Biochemist: A tryptophan sits in a loop just ahead of the paired cysteines of our target, a bacterial TlpA family protein disulfide reductase.

The target sequence is: MRNPLPVWRLLLLGCLALFSTASFSEPVDFELPGLDGKTHKLSDYRGKWVLVNYWATWCPPCREELPELEVFHSNHKDKDAVVLGVAFERIDKKRLSRFVKEQFLSYPILLGKPAADSELGKIPGLPTSFLISPSGEVAARQVGPLTADDLESFIANNAE

The starting 64-residue minibinder is: QNIPFYKNKDKIDVYEDPKYIYYYVLYYVVVKVGDYDAVEKMTKEELEELMKKYYEEYKKEYNQ

Predicted structure:
Amino acid sequence: MRNPLPVWRLLLLGCLALFSTASFSEPVDFELPGLDGKTHKLSDYRGKWVLVNYWATWCPPCREELPELEVFHSNHKDKDAVVLGVAFERIDKKRLSRFVKEQFLSYPILLGKPAADSELGKIPGLPTSFLISPSGEVAARQVGPLTADDLESFIANNAE
Amino acid sequence: QNIPFYKNKDKIDVYEDPKYIYYYVLYYVVVKVGDYDAVEKMTKEELEELMKKYYEEYKKEYNQ
Repeated sequence: MRNPLPVWRLLLLGCLALFSTASFSEPVDFELPGLDGKTHKLSDYRGKWVLVNYWATWCPPCREELPELEVFHSNHKDKDAVVLGVAFERIDKKRLSRFVKEQFLSYPILLGKPAADSELGKIPGLPTSFLISPSGEVAARQVGPLTADDLESFIANNAE
Repeated sequence: QNIPFYKNKDKIDVYEDPKYIYYYVLYYVVVKVGDYDAVEKMTKEELEELMKKYYEEYKKEYNQ
């Protein structure tokens, strides 16, 4: 006697369809100067999940999410994920460096300029974040703040 | 919850949340003007006028 497929397996098929559509993206890259004086390429982080967070020091929702991103980065940087913060503003580097230090951010801060889009996709407002897969494909985009739990859940559900 | 974070109902299109829409439109103004320092020097009336203008453009771009 064969069991009928349970309803939860139909829900899994729906999730598999979402995985299939996400997997057809081409890898993305960029090259940006860092606050540390080095040039950073997104492709240098292949093999890890990368949260690319577009933000600005003047952006209140951006500032509210910084502790969540720091917690996520600190918990994952030595294994499976990192955060890259792209400062999407014209700001003096000394002033930005002081802000980053005062906020206790440990993830790399890259220097960008305000724009309606990026190499990764559209930036309709700040914060906007792109989650990049270990193969370099855009796996997700979030307009608005994220929590560490949001990121943990996504990666756990999409791990190899 | 097992929902993609760009598609779950707490994360769907946060630009529909009134709290965040103001700041999204403000960013749109900053992009058009060039930087935040220039926006910060505007009078309330000038900024409100630009915010109203770009709110309609923002809706067209991101609410299609």

How do they meet?

Structural biologist: Every structure and outcome here is computed, not measured. That tryptophan, target W58, lies against binder L26, Y27, V30 and Y36. The binder's first helix also covers target P60, P61 and G125, while its N-terminal loop reaches a largely nonpolar patch around target L146 and F154.

Biochemist: What does F5->L do in that binder loop?

Structural biologist: It is expected to enhance affinity greatly, and becomes the running best. Leucine keeps phenylalanine's contacts with target A140, Q142, L146 and F154, gives up L131 and L151, and adds a backbone hydrogen bond to Q142. Binder Y20 and Y58 also gain hydrogen bonds. The smaller side chain may let the backbone settle closer.

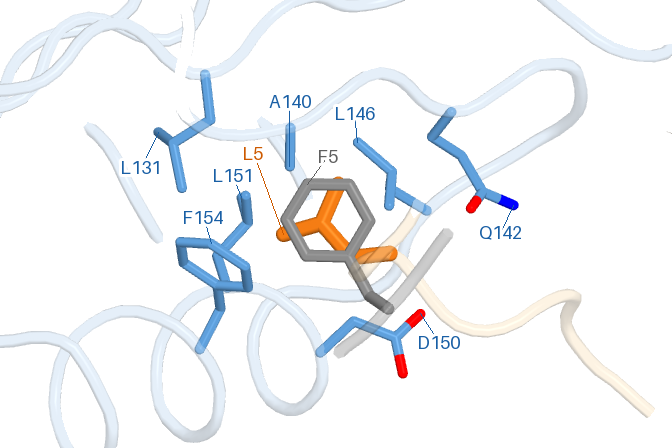
F5->L near target A140, L146 and F154, with the old side chain gray, the new one orange and target residues blue. In every panel, a dashed line is a polar contact in that particular model; the text goes by what most predictions agree on, which may be fewer bonds.

Biochemist: And L5->H/Y27->P, in the loop and first helix?

Structural biologist: The pair is strongly disfavored by the calculation, with no reliable placement. Binder Y27 normally touches target W58, I123 and L126 and hydrogen-bonds to the A115 backbone. Proline cannot do that and may distort the helix, but this step doesn't separate the swaps.

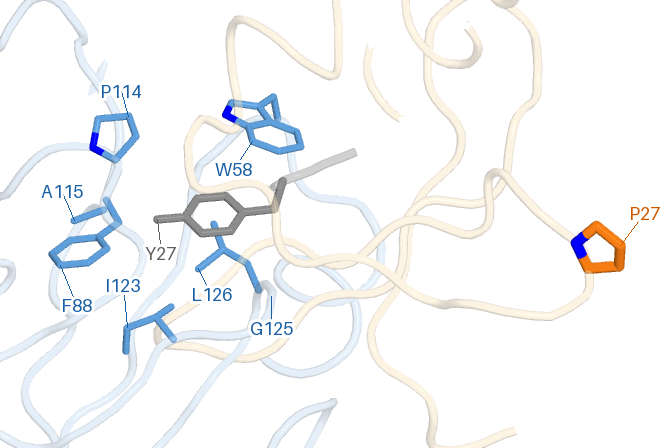
Y27->P laid onto the earlier pose, near target W58, A115 and L126.

Biochemist: What about L5->H alone?

Structural biologist: The modelled interface deteriorates sharply. The binder shifts, and histidine keeps only target F154 among leucine's partners. A polar ring probably suits this greasy patch poorly.

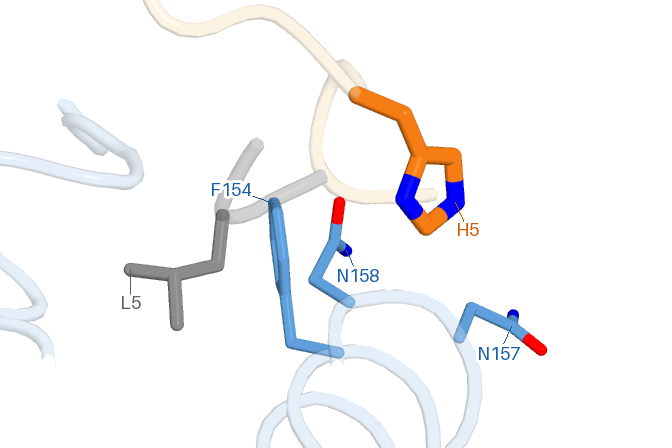
L5->H near target F154 and N158, with the old binder laid onto the new pose.

Biochemist: How does K9->L/V31->F fare?

Structural biologist: It is expected to hurt badly, and the binder's position becomes uncertain. Binder K9, in the loop, has no lasting partner, while V31 on the first helix rests against target P114 and A115. Phenylalanine might crowd them, though either swap could be responsible.

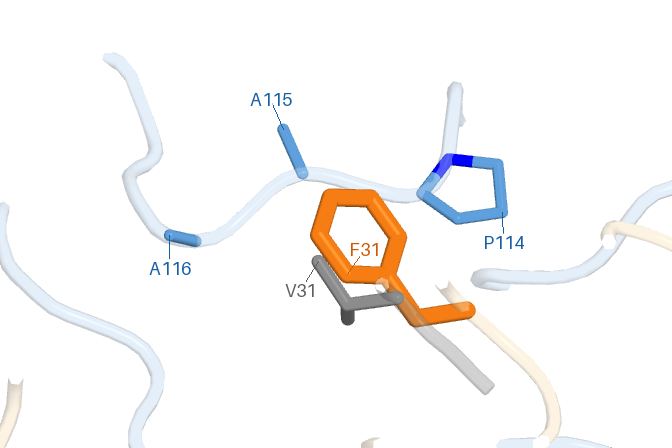
V31->F beside target P114, A115 and A116.

Biochemist: And N2->P, near the binder's N-terminus?

Structural biologist: Predicted affinity is essentially unchanged, so N2 stays. Proline reaches target V138 where asparagine has no consistent contact, but that apparently adds little.

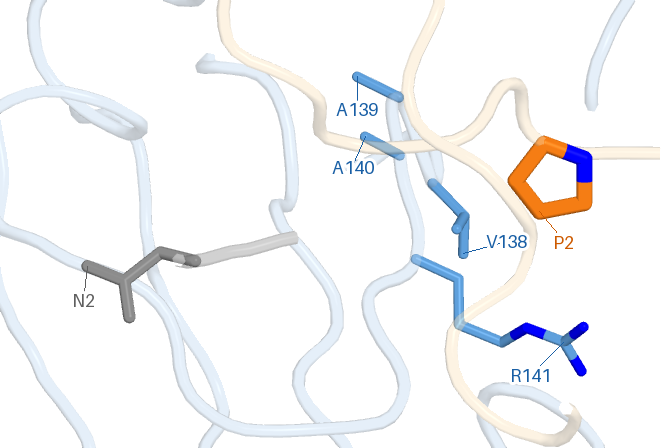
N2->P near target V138 and R141, with the old binder laid onto the new pose.

Biochemist: What comes of L26->F in the first helix?

Structural biologist: It is expected to reduce affinity greatly. Leucine lies against target W58, whereas phenylalanine yields no dependable complex. The larger, stiffer side chain may not fit beside the tryptophan.

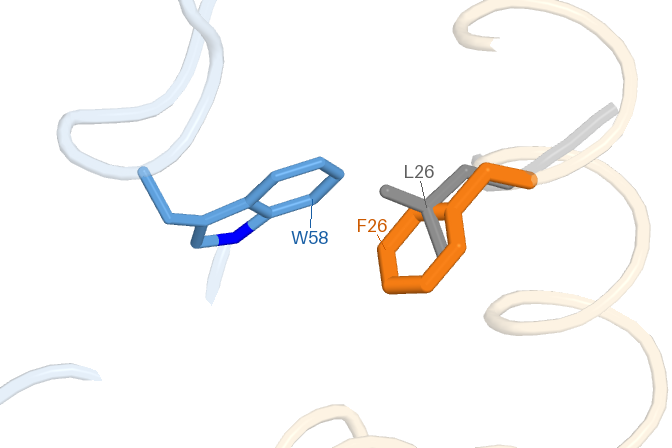
L26->F beside target W58.

Biochemist: What does K9->L do by itself?

Structural biologist: The calculation strongly disfavors it. Unlike lysine, leucine engages target V138 and A140, with a backbone hydrogen bond to R141. However, the binder shifts and its Y24 loses target G144, so the new contacts may come at the expense of the overall fit.

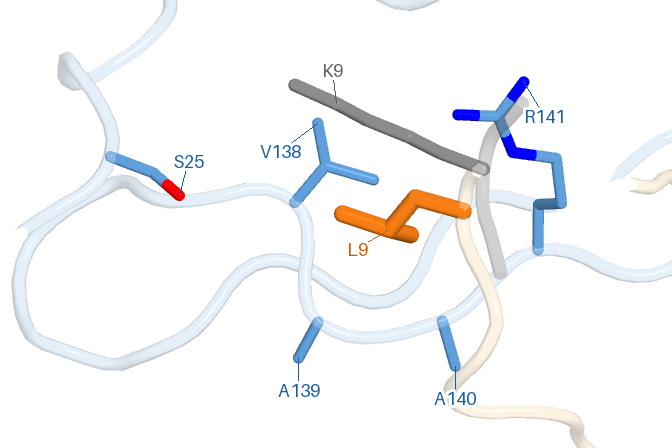
K9->L near target V138, A140 and R141.

Biochemist: And D37->L, in the second helix?

Structural biologist: That is expected to hurt severely, leaving no trustworthy pose. The aspartate only grazes target R95. Losing a charge attraction could matter, but so faint a contact doesn't explain the size of the effect.

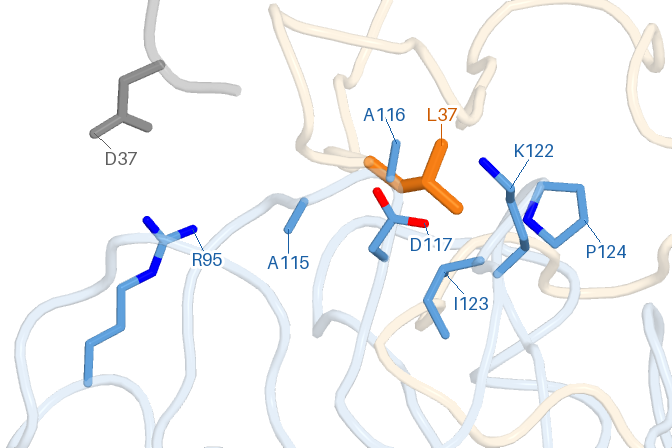
D37->L laid onto the earlier pose, with target R95, A115 and K122.

Biochemist: How about Y62->L, in the third helix?

Structural biologist: The modelled interface deteriorates greatly. Tyrosine rests on target P124, and the leucine variant cannot be placed with confidence. Aromatic rings stack well on proline, which may be what leucine lacks.

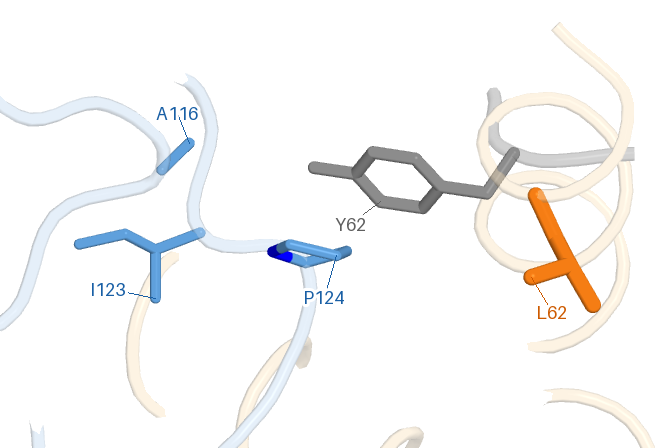
Y62->L near target I123 and P124.

Biochemist: And Y58->W, in the same binder helix?

Structural biologist: It is favored by the calculation and joins the running best. Both residues hydrogen-bond to the backbone of target P124, and elsewhere binder D35 loses target R90. The indole may present its donor better, but the contacts don't reveal the reason.

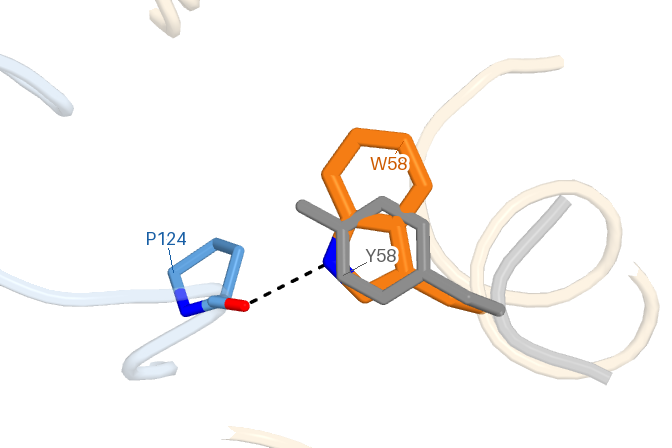
Binder Y58->W beside target P124.

Biochemist: What does K9->L do on this background?

Structural biologist: The modelled interface holds about level, and the swap isn't kept. Leucine adds a contact with target V138, and binder I12 and E61 engage target K122, without evident net benefit.

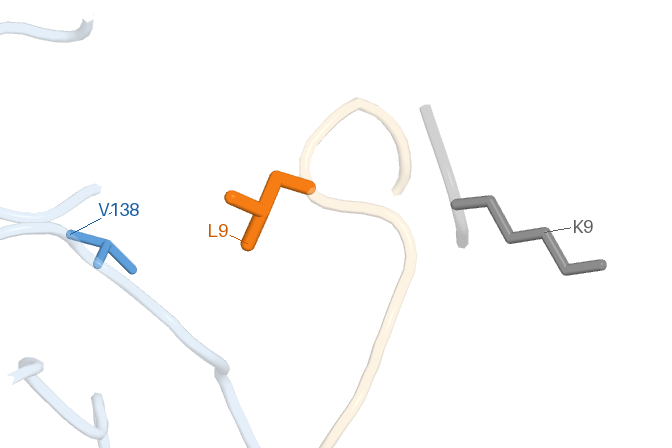
K9->L beside target V138, with the old binder laid onto the new pose.

Biochemist: What about V14->P/Y15->S, in the loop before the first helix?

Structural biologist: The modelled interface improves, and both swaps enter the running best. The old residues only skim the target around V143. Now proline lies against target G144, and serine pairs backbone to backbone with V143. Binder I3 pairs likewise with target R141, and binder L5 regains target L131. A stiffer, less bulky loop may align better, though neither swap can take sole credit.

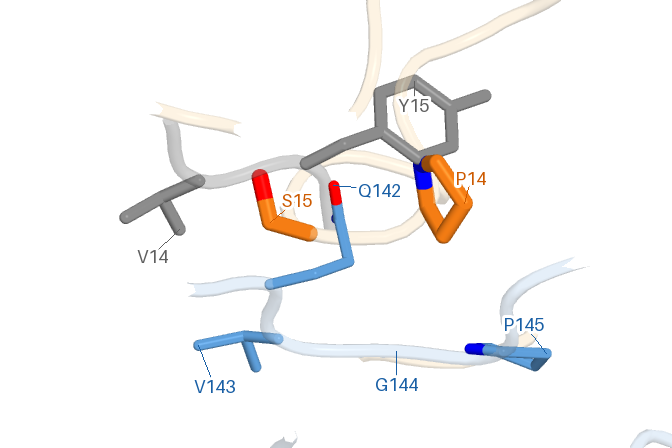
V14->P/Y15->S along target Q142 to P145, with the old binder laid onto the new pose.

Biochemist: And K9->L with that loop in place?

Structural biologist: It is expected to reduce affinity. Neither lysine nor leucine holds a target contact, and binder D35 regains target R90, so the contacts leave this loss unexplained.

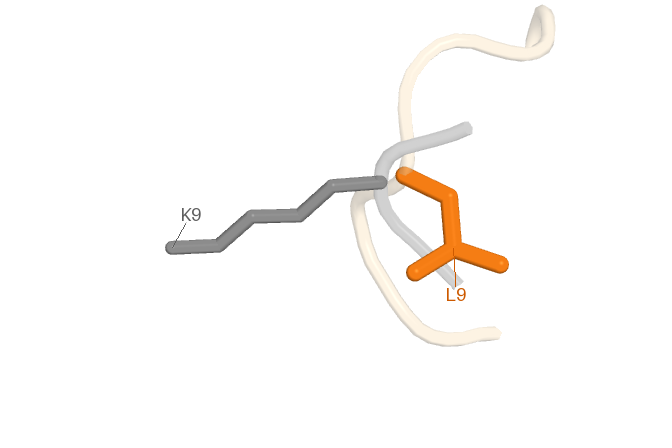
K9->L, with no target residue near enough to draw.

Biochemist: How does K9->L/P14->V compare with the running best?

Structural biologist: The calculation disfavors it. Leucine picks up target V138 and A140, while valine touches P124 and V143 instead of proline's G144. Binder N2 and I3 lose their hold on target R141, suggesting that added nonpolar contact doesn't replace backbone pairing.

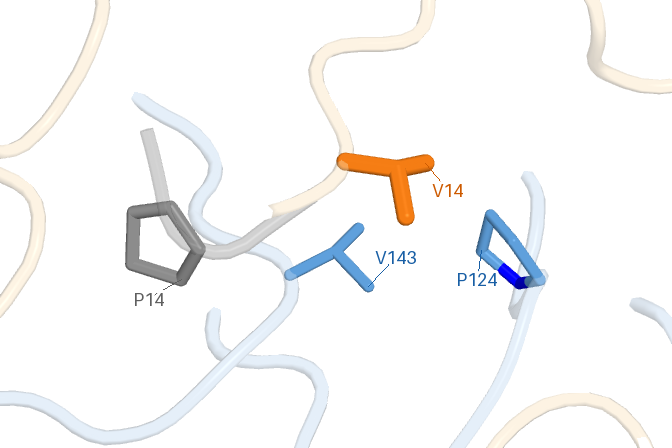
P14->V near target P124 and V143, with the old binder laid onto the new pose.

Biochemist: And K9->L/K19->Y, which includes the first helix?

Structural biologist: This step is expected to hurt greatly. Neither lysine has a stable partner, whereas leucine meets target D150, and tyrosine touches P61 and hydrogen-bonds to E64. But binder L5 loses target L131 and L151, and binder D13 loses its bond to target Q142. The drop exceeds that for K9->L alone on this background, so tyrosine probably contributes.

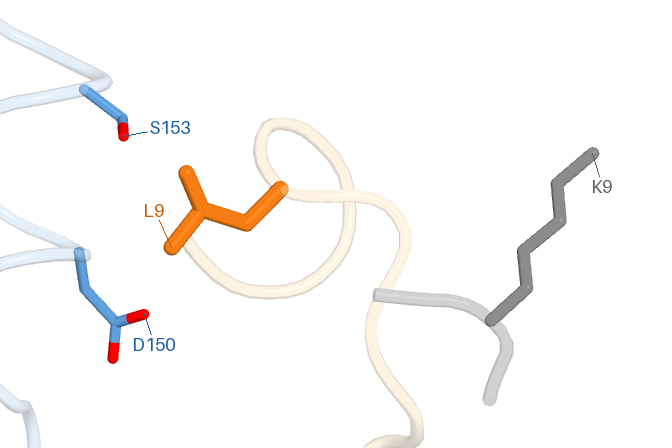
K9->L near target D150 and S153, with the old binder laid onto the new pose.

Biochemist: What about P14->V/K19->Y?

Structural biologist: The modelled interface deteriorates. Tyrosine again engages target P61 and E64, but valine merely brushes V143 and G144. Binder Y6, D13 and S15 lose their hydrogen bonds to target Q142 and V143, plausibly outweighing any gain. Neither swap is isolated here.

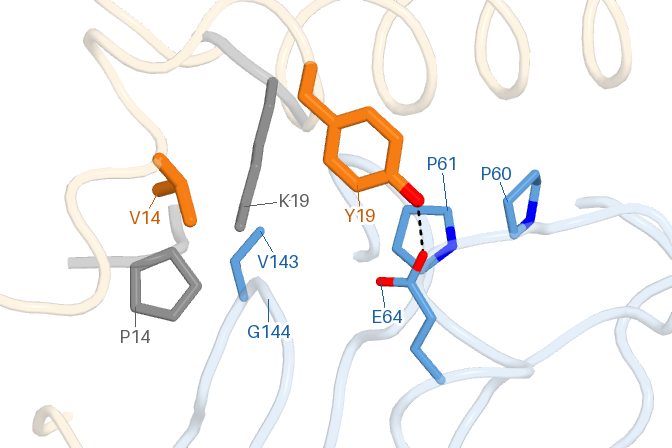
P14->V/K19->Y near target P61, E64, V143 and G144, with the old binder laid onto the new pose.

Biochemist: Which design ranks highest overall?

Structural biologist: The one carrying F5->L/V14->P/Y15->S/Y58->W. Its interface is confidently predicted, and the calculation strongly favors it over the start.

Its sequence is: QNIPLYKNKDKIDPSEDPKYIYYYVLYYVVVKVGDYDAVEKMTKEELEELMKKYYEEWKKEYNQ

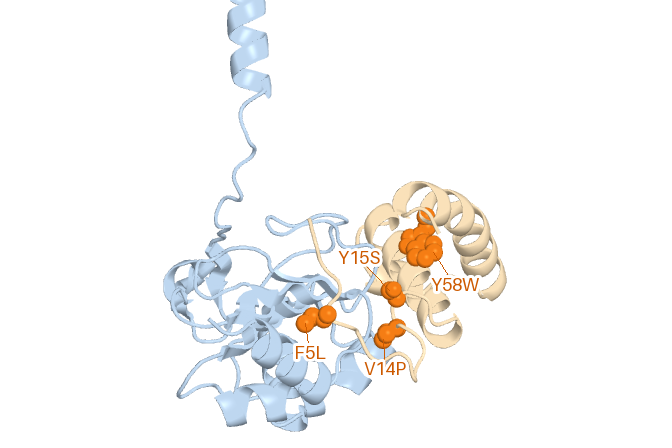
The whole complex, with the target pale blue, the binder pale orange and side chains that differ from the start as orange spheres.

Biochemist: So what does this target want from a binder?

Structural biologist: The predictions favor a binder loop that hydrogen-bonds along target R141 to V143, with proline and serine together at positions 14 and 15. Position 5 anchors that loop in the nonpolar patch, where leucine ranks well above phenylalanine or histidine.

They also favor a nonpolar, tyrosine-rich face, with binder L26, Y27, V30 and Y36 around target W58, binder Y20 and Y23 over target P61, and binder Y24 against target G125 and V143. At target P124, they prefer aromatics: tryptophan at binder position 58 and tyrosine at 62.

They argue against phenylalanine at binder position 26 and leucine at 37 or 62. Y27->P, V31->F and K19->Y are suspect, but appear only in combinations. Leucine at 9 is neutral at best, even when it adds contacts, so a new contact is best judged by what happens to the whole modelled interface.